A binder at this site had to cover hydrophobic side chains on exposed β-strands while accommodating the charged groups and backbone amides between them, which are costly to bury without a partner. The target was a clan AA aspartic protease from unclassified Deltaproteobacteria, possibly one domain of a larger protein. All structures and binding outcomes here were predicted by computer, and none was measured.

Target sequence: MVEMDGYVDRSTLTPFVRLKLISAMDEEIELSAIIDTGYNGEVILSENKIQEMGLEFLGTIDTELADGKIVELDLFRGRIKWFGRIQEVAVGASRSEDTLLGTLLLADCELDINFKDGWAKIEQLVSKT

Starting 63-residue minibinder: MTYEAVLLDGRVITVRLNEDPDRVPLGSVLLAEDEDGRKYVARVEAADPNDPDSRAITAAPVR

The predicted pose of the binder on its target:
Amino acid sequence: MVEMDGYVDRSTLTPFVRLKLISAMDEEIELSAIIDTGYNGEVILSENKIQEMGLEFLGTIDTELADGKIVELDLFRGRIKWFGRIQEVAVGASRSEDTLLGTLLLADCELDINFKDGWAKIEQLVSKT
Amino acid sequence: MTYEAVLLDGRVITVRLNEDPDRVPLGSVLLAEDEDGRKYVARVEAADPNDPDSRAITAAPVR
């Protein structure tokens, strides 16, 4: 699998993709994730979703908000299905119910978003060793 | 104990890790902290796909 299809919510101009996650109980969960080029980590989930999925706490990391303020982000160990493979990812905790997909997860991908026609596409470009 | 980790731009930094990288599977996510107290998301990866004993640690900040 080289390509994932998403969509743009035309009412908010928000791009989404369906993200498959695996709980600590090995249950597969699928969520709509915002494709967020302003988040430079891998995944954000709500605190409630993290608790429901039983994810293991990794620790905290400092991150910088747009206004320069430094805040702590709690990180948890998660697993996703990503281009046909299960991989471990760092999951940041949020009070928002939004699920975010960040640029660290997109590092080897081309992202195409057509806001006018309402589609999004993520293509994994190159397998390098 | 300290380890070398490779940043996205290829620079090498020295970090402490929250787990022993030799005791986790390839692909494991770890937390790393450098000498200045900066924190990173780290991952244990295969350094050479033709050498099963080769391992590398990559690291990236989160912003």

The binder's third and fourth strands lay against the target's strands, and its C-terminal tail ran beside the target loop around Asn40. Each mutant was made from the running best and compared with it. All mutations were in the binder.

## Mutant 1

Glu19→Arg + Val41→Leu + Val62→Trp underperformed the starting design in silico. Loop residue Glu19 had formed a salt bridge with target Arg77, though it also lay near target Glu56. Val41, on strand 4, had rested on target Ala90, and Val62, in the tail, on target Tyr39, Gly41 and Ile61. Charge reversal or added bulk might have disturbed these contacts, but no reliable complex emerged to show which.

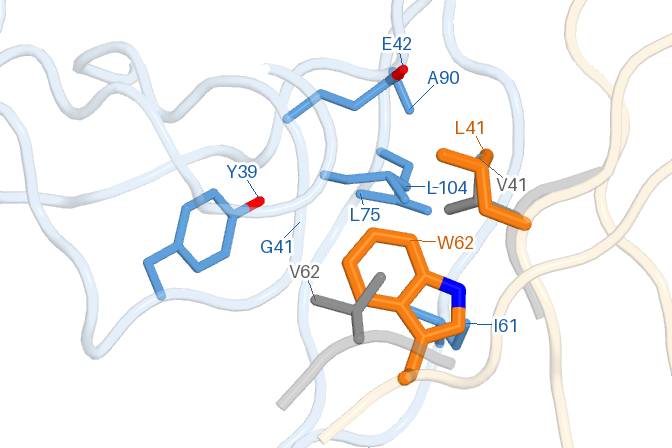
Val62→Trp and Val41→Leu near target Tyr39, Ile61 and Ala90, with old side chains gray, new ones orange and target residues blue. Only one of the repeated predictions is pictured each time, with dashes for its possible hydrogen bonds; the text counts only contacts that most of the models share.

## Mutant 2

Leu31→Ile + Arg38→Tyr + Lys39→Arg outperformed the start in silico and became the running best. On strand 3, Ile31 kept leucine's contacts with target Leu58 and Gly59 and added Thr60, Ile61 and Leu75. On strand 4, Tyr38 lay against target Asp62, where arginine had found no steady partner.

Lys39 had only packed against target Ile61, whereas Arg39 spanned target Thr60 to Asp62 and formed salt bridges with Asp62 and Glu72. Its broad guanidinium group plausibly suited this acidic pair, although the gain belonged to the mutations as a set. The salt bridge from binder Glu19 was lost.

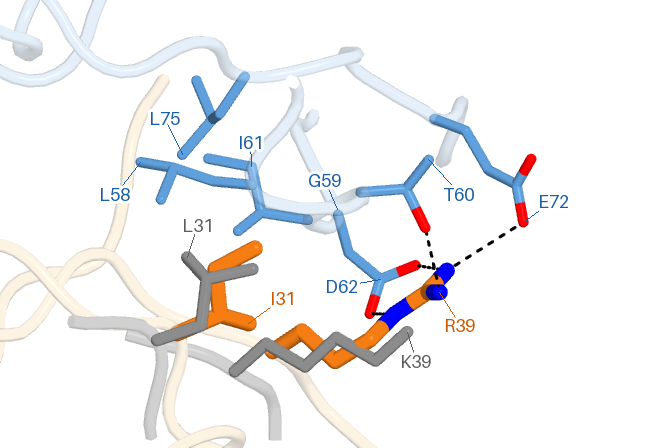
Leu31→Ile and Lys39→Arg beside target Leu58 to Asp62, Glu72 and Leu75.

## Mutant 3

With Ile31→Glu + Arg39→Val + Tyr40→Ala, the design underperformed by a wide margin in silico. The model could not place it with confidence. Glu31 would have brought a charge to the hydrophobic patch around target Leu58, and Val39 could not form arginine's salt bridges. Tyr40, on strand 4, had only grazed target Ile61.

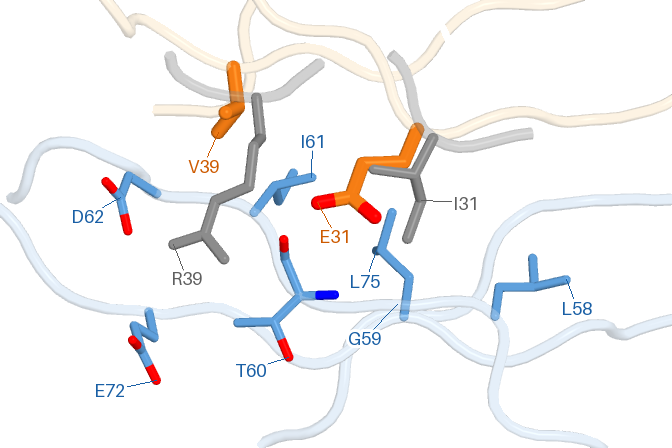
Arg39→Val and Ile31→Glu with target Leu58, Ile61, Asp62 and Glu72.

## Mutant 4

Val41→Ala + Arg43→Glu also underperformed heavily in silico, leaving the binding geometry uncertain. Val41 had covered target Ala90 and Leu104, which alanine would reach less easily. Arg43, further along strand 4, had paired with target Glu42 and hydrogen-bonded to the backbone of target Glu88. A glutamate there would probably face repulsion.

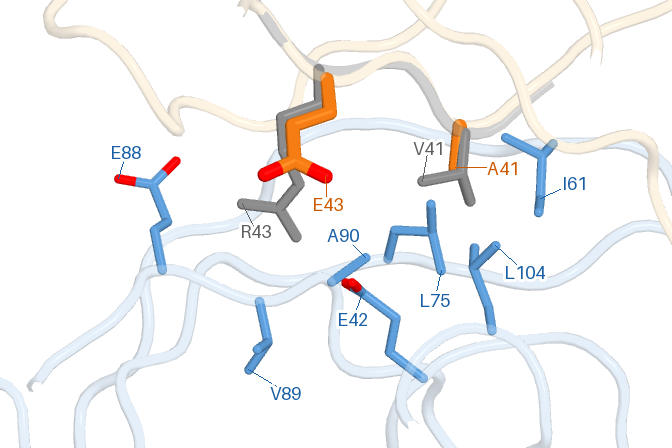
Val41→Ala and Arg43→Glu, laid onto the earlier design's pose, near target Glu42, Glu88, Ala90 and Leu104.

## Mutant 5

Ser28→Thr + Ala60→Met outperformed the running best in silico and was carried forward. Thr28, on strand 3, remained at the fringe of the interface. On strand 5, Met60 kept alanine's contact with target Leu104 and also reached target Asn40, suggesting that a longer, flexible side chain bridged the two.

Binder Pro61 gained a backbone hydrogen bond to target Asn40, and Arg39 paired its backbone with that of target Asp62. Binder Val41 moved from target Ala90 to Leu75, while Leu8 left target Leu104 and Val62 left target Gly41.

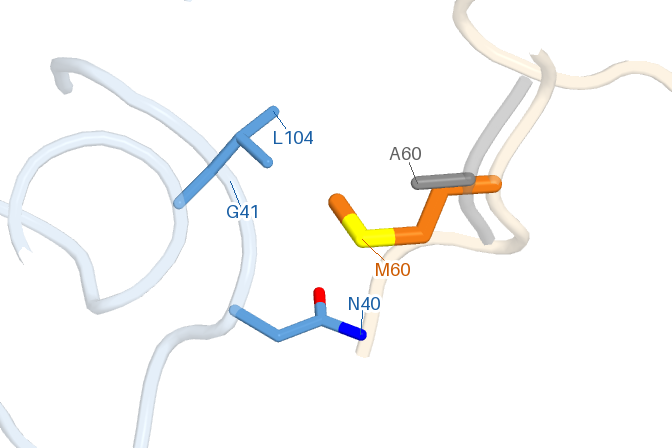
Ala60→Met beside target Asn40, Gly41 and Leu104.

## Mutant 6

In silico, Thr28→Asp + Val29→Gly + Arg43→Met fell far short of the running best. Asp28 gained a salt bridge to target Arg77 but sat close to the like charge of target Glu88. Val29, on strand 3, had nestled against target Leu58, Glu88, Val89 and Ala90, and glycine gave up almost all of that contact. Met43 held on to neither of arginine's partners. These losses probably outweighed the new ion pairs, which included binder Arg63 with target Glu64.

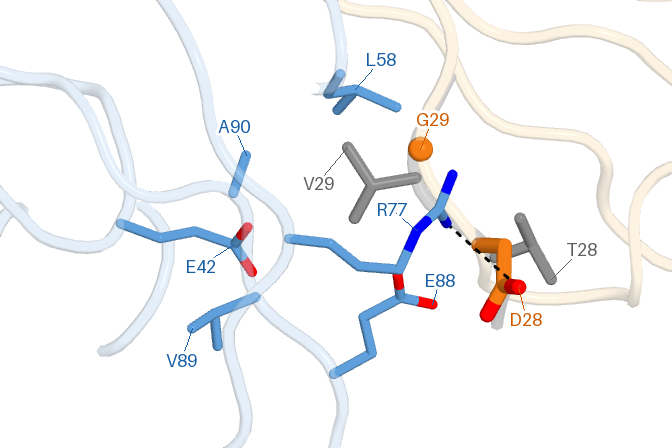
Val29→Gly and Thr28→Asp with target Leu58, Arg77 and Glu88 to Ala90.

## Mutant 7

Asn18→His + Gly27→Ser + Arg39→Val underperformed severely in silico. Loop residue Asn18 had hydrogen-bonded to the backbone of target Leu58, and Gly27, on strand 3, had just brushed target Glu88. Val39 again removed the charge facing target Asp62 and Glu72. That was a plausible cause, but without a dependable model of the complex it could not be separated from the others.

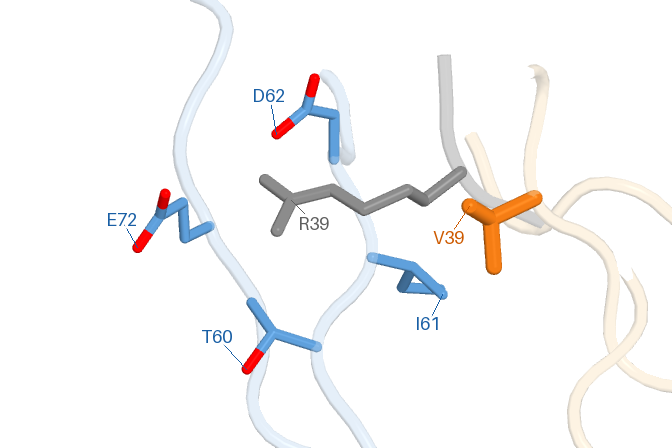
Arg39→Val opposite target Thr60, Ile61, Asp62 and Glu72.

## Mutant 8

A large drop in silico followed Ile31→Phe + Arg39→Met, and no convincing bound arrangement was found. Methionine retained much of arginine's length but none of its charge. Phenylalanine kept position 31 hydrophobic, yet its ring may have been too bulky to lie against target Leu58 to Ile61 as isoleucine had.

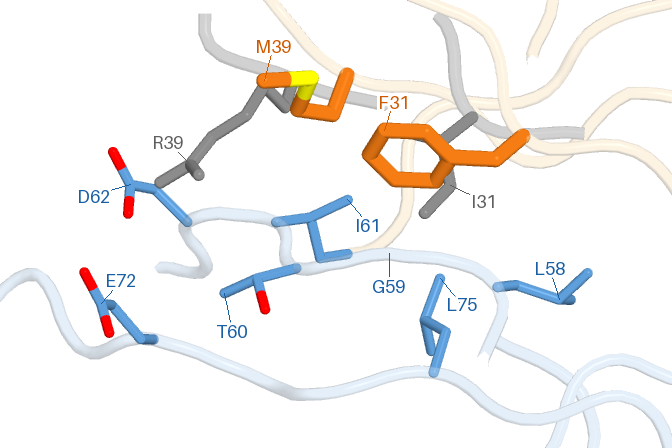
Ile31→Phe and Arg39→Met beside target Leu58 to Asp62, Glu72 and Leu75.

## Mutant 9

Ile31→Met + Arg63→Thr substantially underperformed in silico. Met31 touched target Leu58, Gly59 and Leu75 but missed Thr60 and Ile61. At the C-terminus, Thr63 hydrogen-bonded to target Asn40 but lost arginine's contact with target Glu64. Binder Asn18 and Val29 both let go of target Leu58, and Tyr38 left target Asp62, suggesting a loosening well beyond the mutated sites.

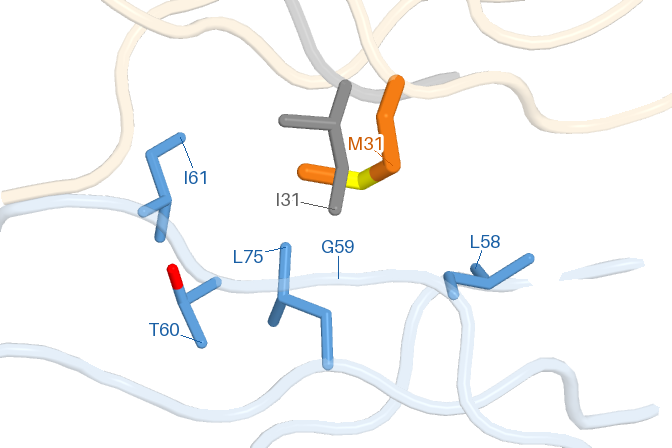
Ile31→Met against target Leu58 to Ile61 and Leu75.

## Mutant 10

The running best far outperformed Arg39→Glu + Tyr40→Thr + Arg43→Tyr + Arg63→Glu in silico. The mutant had no trustworthy docked structure. The replaced arginines had faced target Asp62 and Glu72, Glu42, and Glu64, respectively, so removing them and adding glutamates probably set negative charge against negative charge. Tyr40 had made little direct contact.

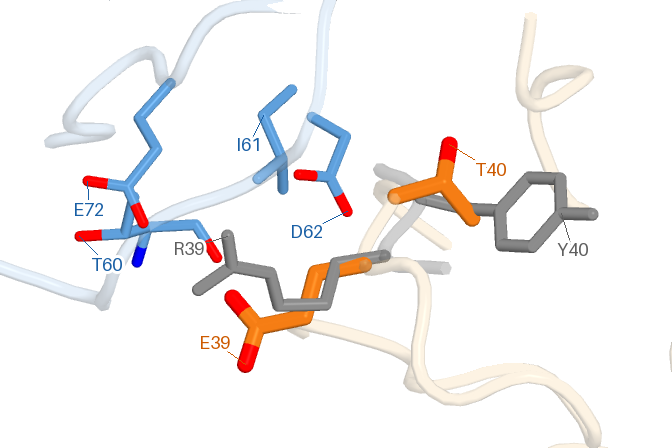
Arg39→Glu and Tyr40→Thr, laid onto the earlier design's pose, near target Ile61, Asp62 and Glu72.

## Mutant 11

Ile31→Lys + Arg39→Leu + Arg43→Lys underperformed sharply in silico, and its position on the target was unresolved. The mutations put a charge where isoleucine had covered a hydrophobic patch, and a hydrocarbon where arginine had met carboxylates. Lys43 preserved the charge near target Glu42, but its effect could not be judged in this company.

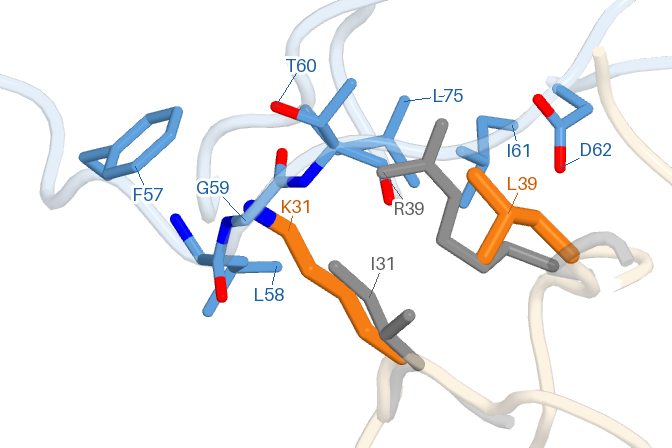
Ile31→Lys and Arg39→Leu, laid onto the earlier design's pose, along target Phe57 to Asp62 and Leu75.

## Mutant 12

Val29→Lys + Gly37→Tyr + Arg63→Trp trailed the running best by a long way in silico. Lys29 lost valine's contacts with target Leu58 and Ala90 and formed a salt bridge with target Glu42. Binder Arg43 lost its own bridge to Glu42, so the lysine may simply have displaced it. Tyr37, on strand 4, hardly engaged target Asp62, much like glycine. Trp63 lay on target Asn40 instead of Glu64, and binder Val62 lost its backbone pairing with target Glu64.

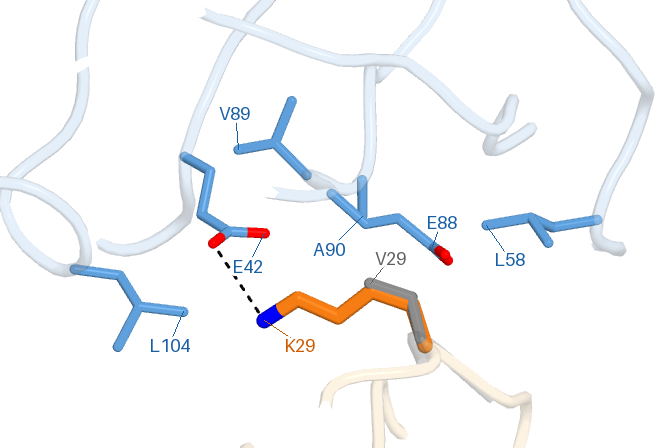
Val29→Lys among target Glu42, Leu58, Glu88, Val89 and Ala90.

## Mutant 13

For Arg39→Gln + Arg63→Gln, the in silico result was a steep underperformance. Gln39 hydrogen-bonded to the backbone of target Thr60 and Asp62 and still touched Ile61, but the salt bridges were gone. Gln63 stayed with target Asn40 and left Glu64. Neutral hydrogen bonding apparently did not make up for the lost interactions, though both positions may have contributed.

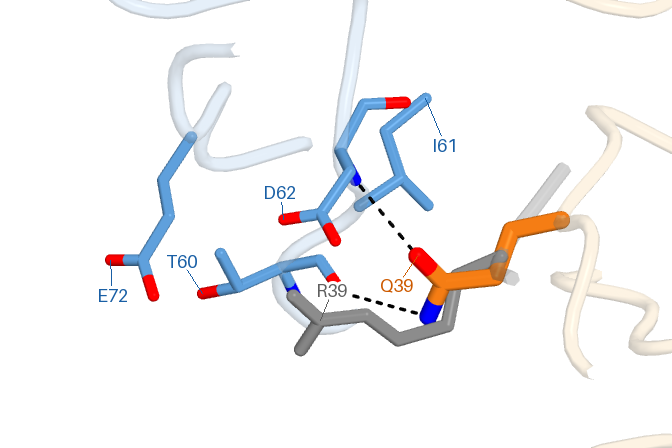
Arg39→Gln beside target Thr60, Ile61, Asp62 and Glu72.

## Mutant 14

Arg39→Lys + Val41→Ile + Arg63→Leu underperformed in silico, though less drastically. Despite its charge, Lys39 only packed against target Ile61, as in the starting design, which suggested that arginine's reach and shape mattered. Ile41 traded target Leu75 for Ile61, Ala90 and Leu104. Leu63 rested on target Asn40 and lost Glu64, which also ceased to pair with the backbone of binder Val62.

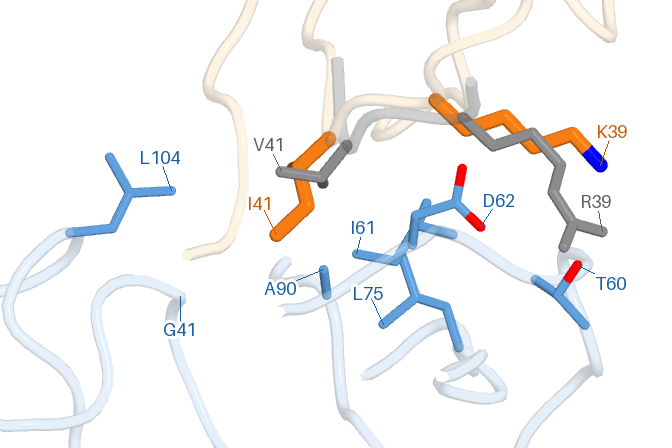
Arg39→Lys and Val41→Ile near target Ile61, Asp62, Leu75, Ala90 and Leu104.

## Mutant 15

Leu26→Ile + Asp36→Asn + Val41→Ile + Arg63→Asn outperformed the running best in silico and replaced it. Loop positions 26 and 36 had no steady target contact before or after. Ile41 sat on target Ala90 instead of Leu75. Asn63 kept a backbone hydrogen bond to target Asn40 and the packing on Glu64, and added a side-chain hydrogen bond to Asn40. Binder Val62 also gained packing against target Thr63. A short amide may have seated the tail better, but no mutation was tested alone.

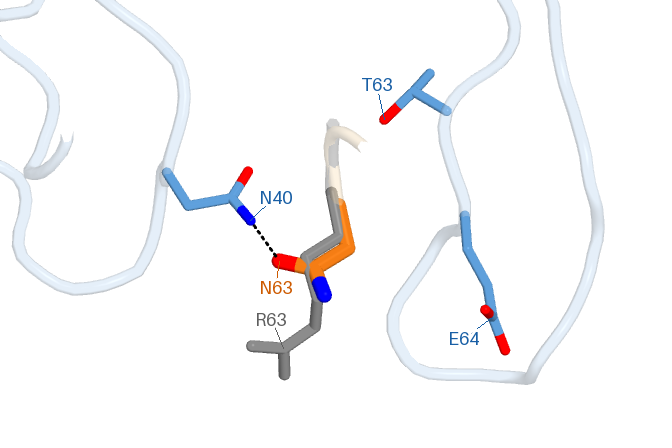
Arg63→Asn with target Asn40, Thr63 and Glu64.

## Mutant 16

Val24→Tyr + Ile31→Leu + Asn63→Gln greatly underperformed in silico. Loop position 24 stayed clear of the target. Leu31 retained only target Leu58 and Gly59, losing Thr60, Ile61 and Leu75. The longer Gln63 kept a backbone hydrogen bond to target Asn40 but neither the side-chain bond nor the contact with Glu64. As in mutant 9, binder Asn18, Val29 and Tyr38 also lost contacts, suggesting that small changes of shape affected the wider fit.

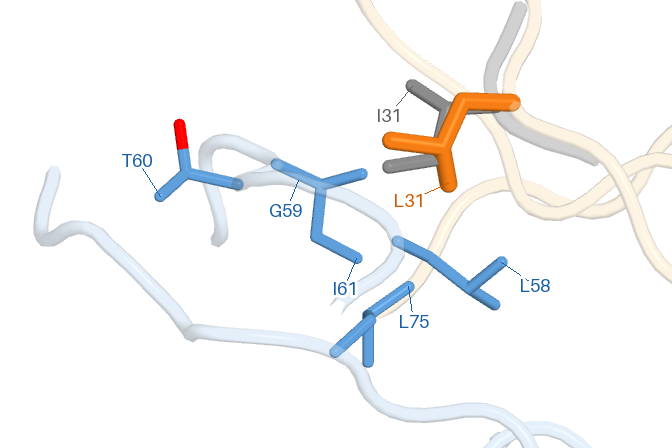
Ile31→Leu against target Leu58 to Ile61 and Leu75.

## What the predictions favored

The best design overall was mutant 15, which also carried the mutations of mutants 2 and 5. It far outperformed the start in silico, and its interface was modelled with confidence.

Final sequence: MTYEAVLLDGRVITVRLNEDPDRVPIGTVLIAEDENGYRYIARVEAADPNDPDSRAITAMPVN

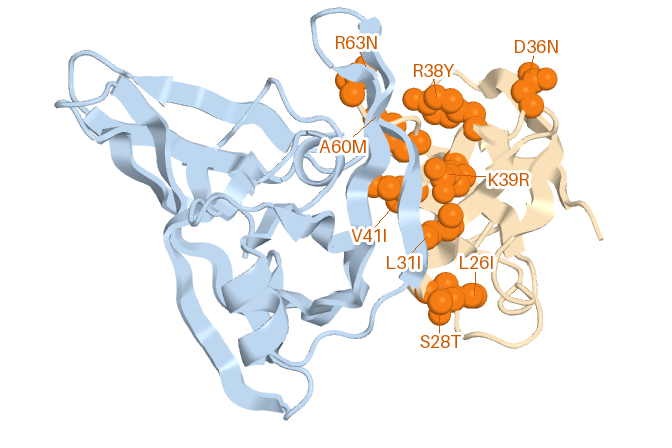
The final complex, with the target pale blue, the binder pale orange and side chains that differ from the start as orange spheres.

Because mutations were always combined, preferences at single positions remained inferences. The predictions favored compact, β-branched hydrophobic residues on the binder's strands: Val29 against target Leu58 and Glu88 to Ala90, Ile31 across target Leu58 to Ile61 and Leu75, and isoleucine or valine at 41, near target Ala90. They favored arginine at 39, facing target Asp62 and Glu72, and at 43, facing target Glu42.

Around this core, the best design placed Tyr38 on target Asp62 and Ile70, Asn18 at the backbone of target Leu58, and Met60 between target Asn40 and Leu104. Its tail was held by backbone hydrogen bonds, the packing of Val62 on target Tyr39, Ile61 and Thr63, and the small polar Asn63 beside target Asn40.

The predictions argued against charged residues at 29 or 31, against glycine at 29 or alanine at 41, and against replacing either central arginine. Even conservative swaps away from Ile31 or Arg39 appeared only in mutants that underperformed.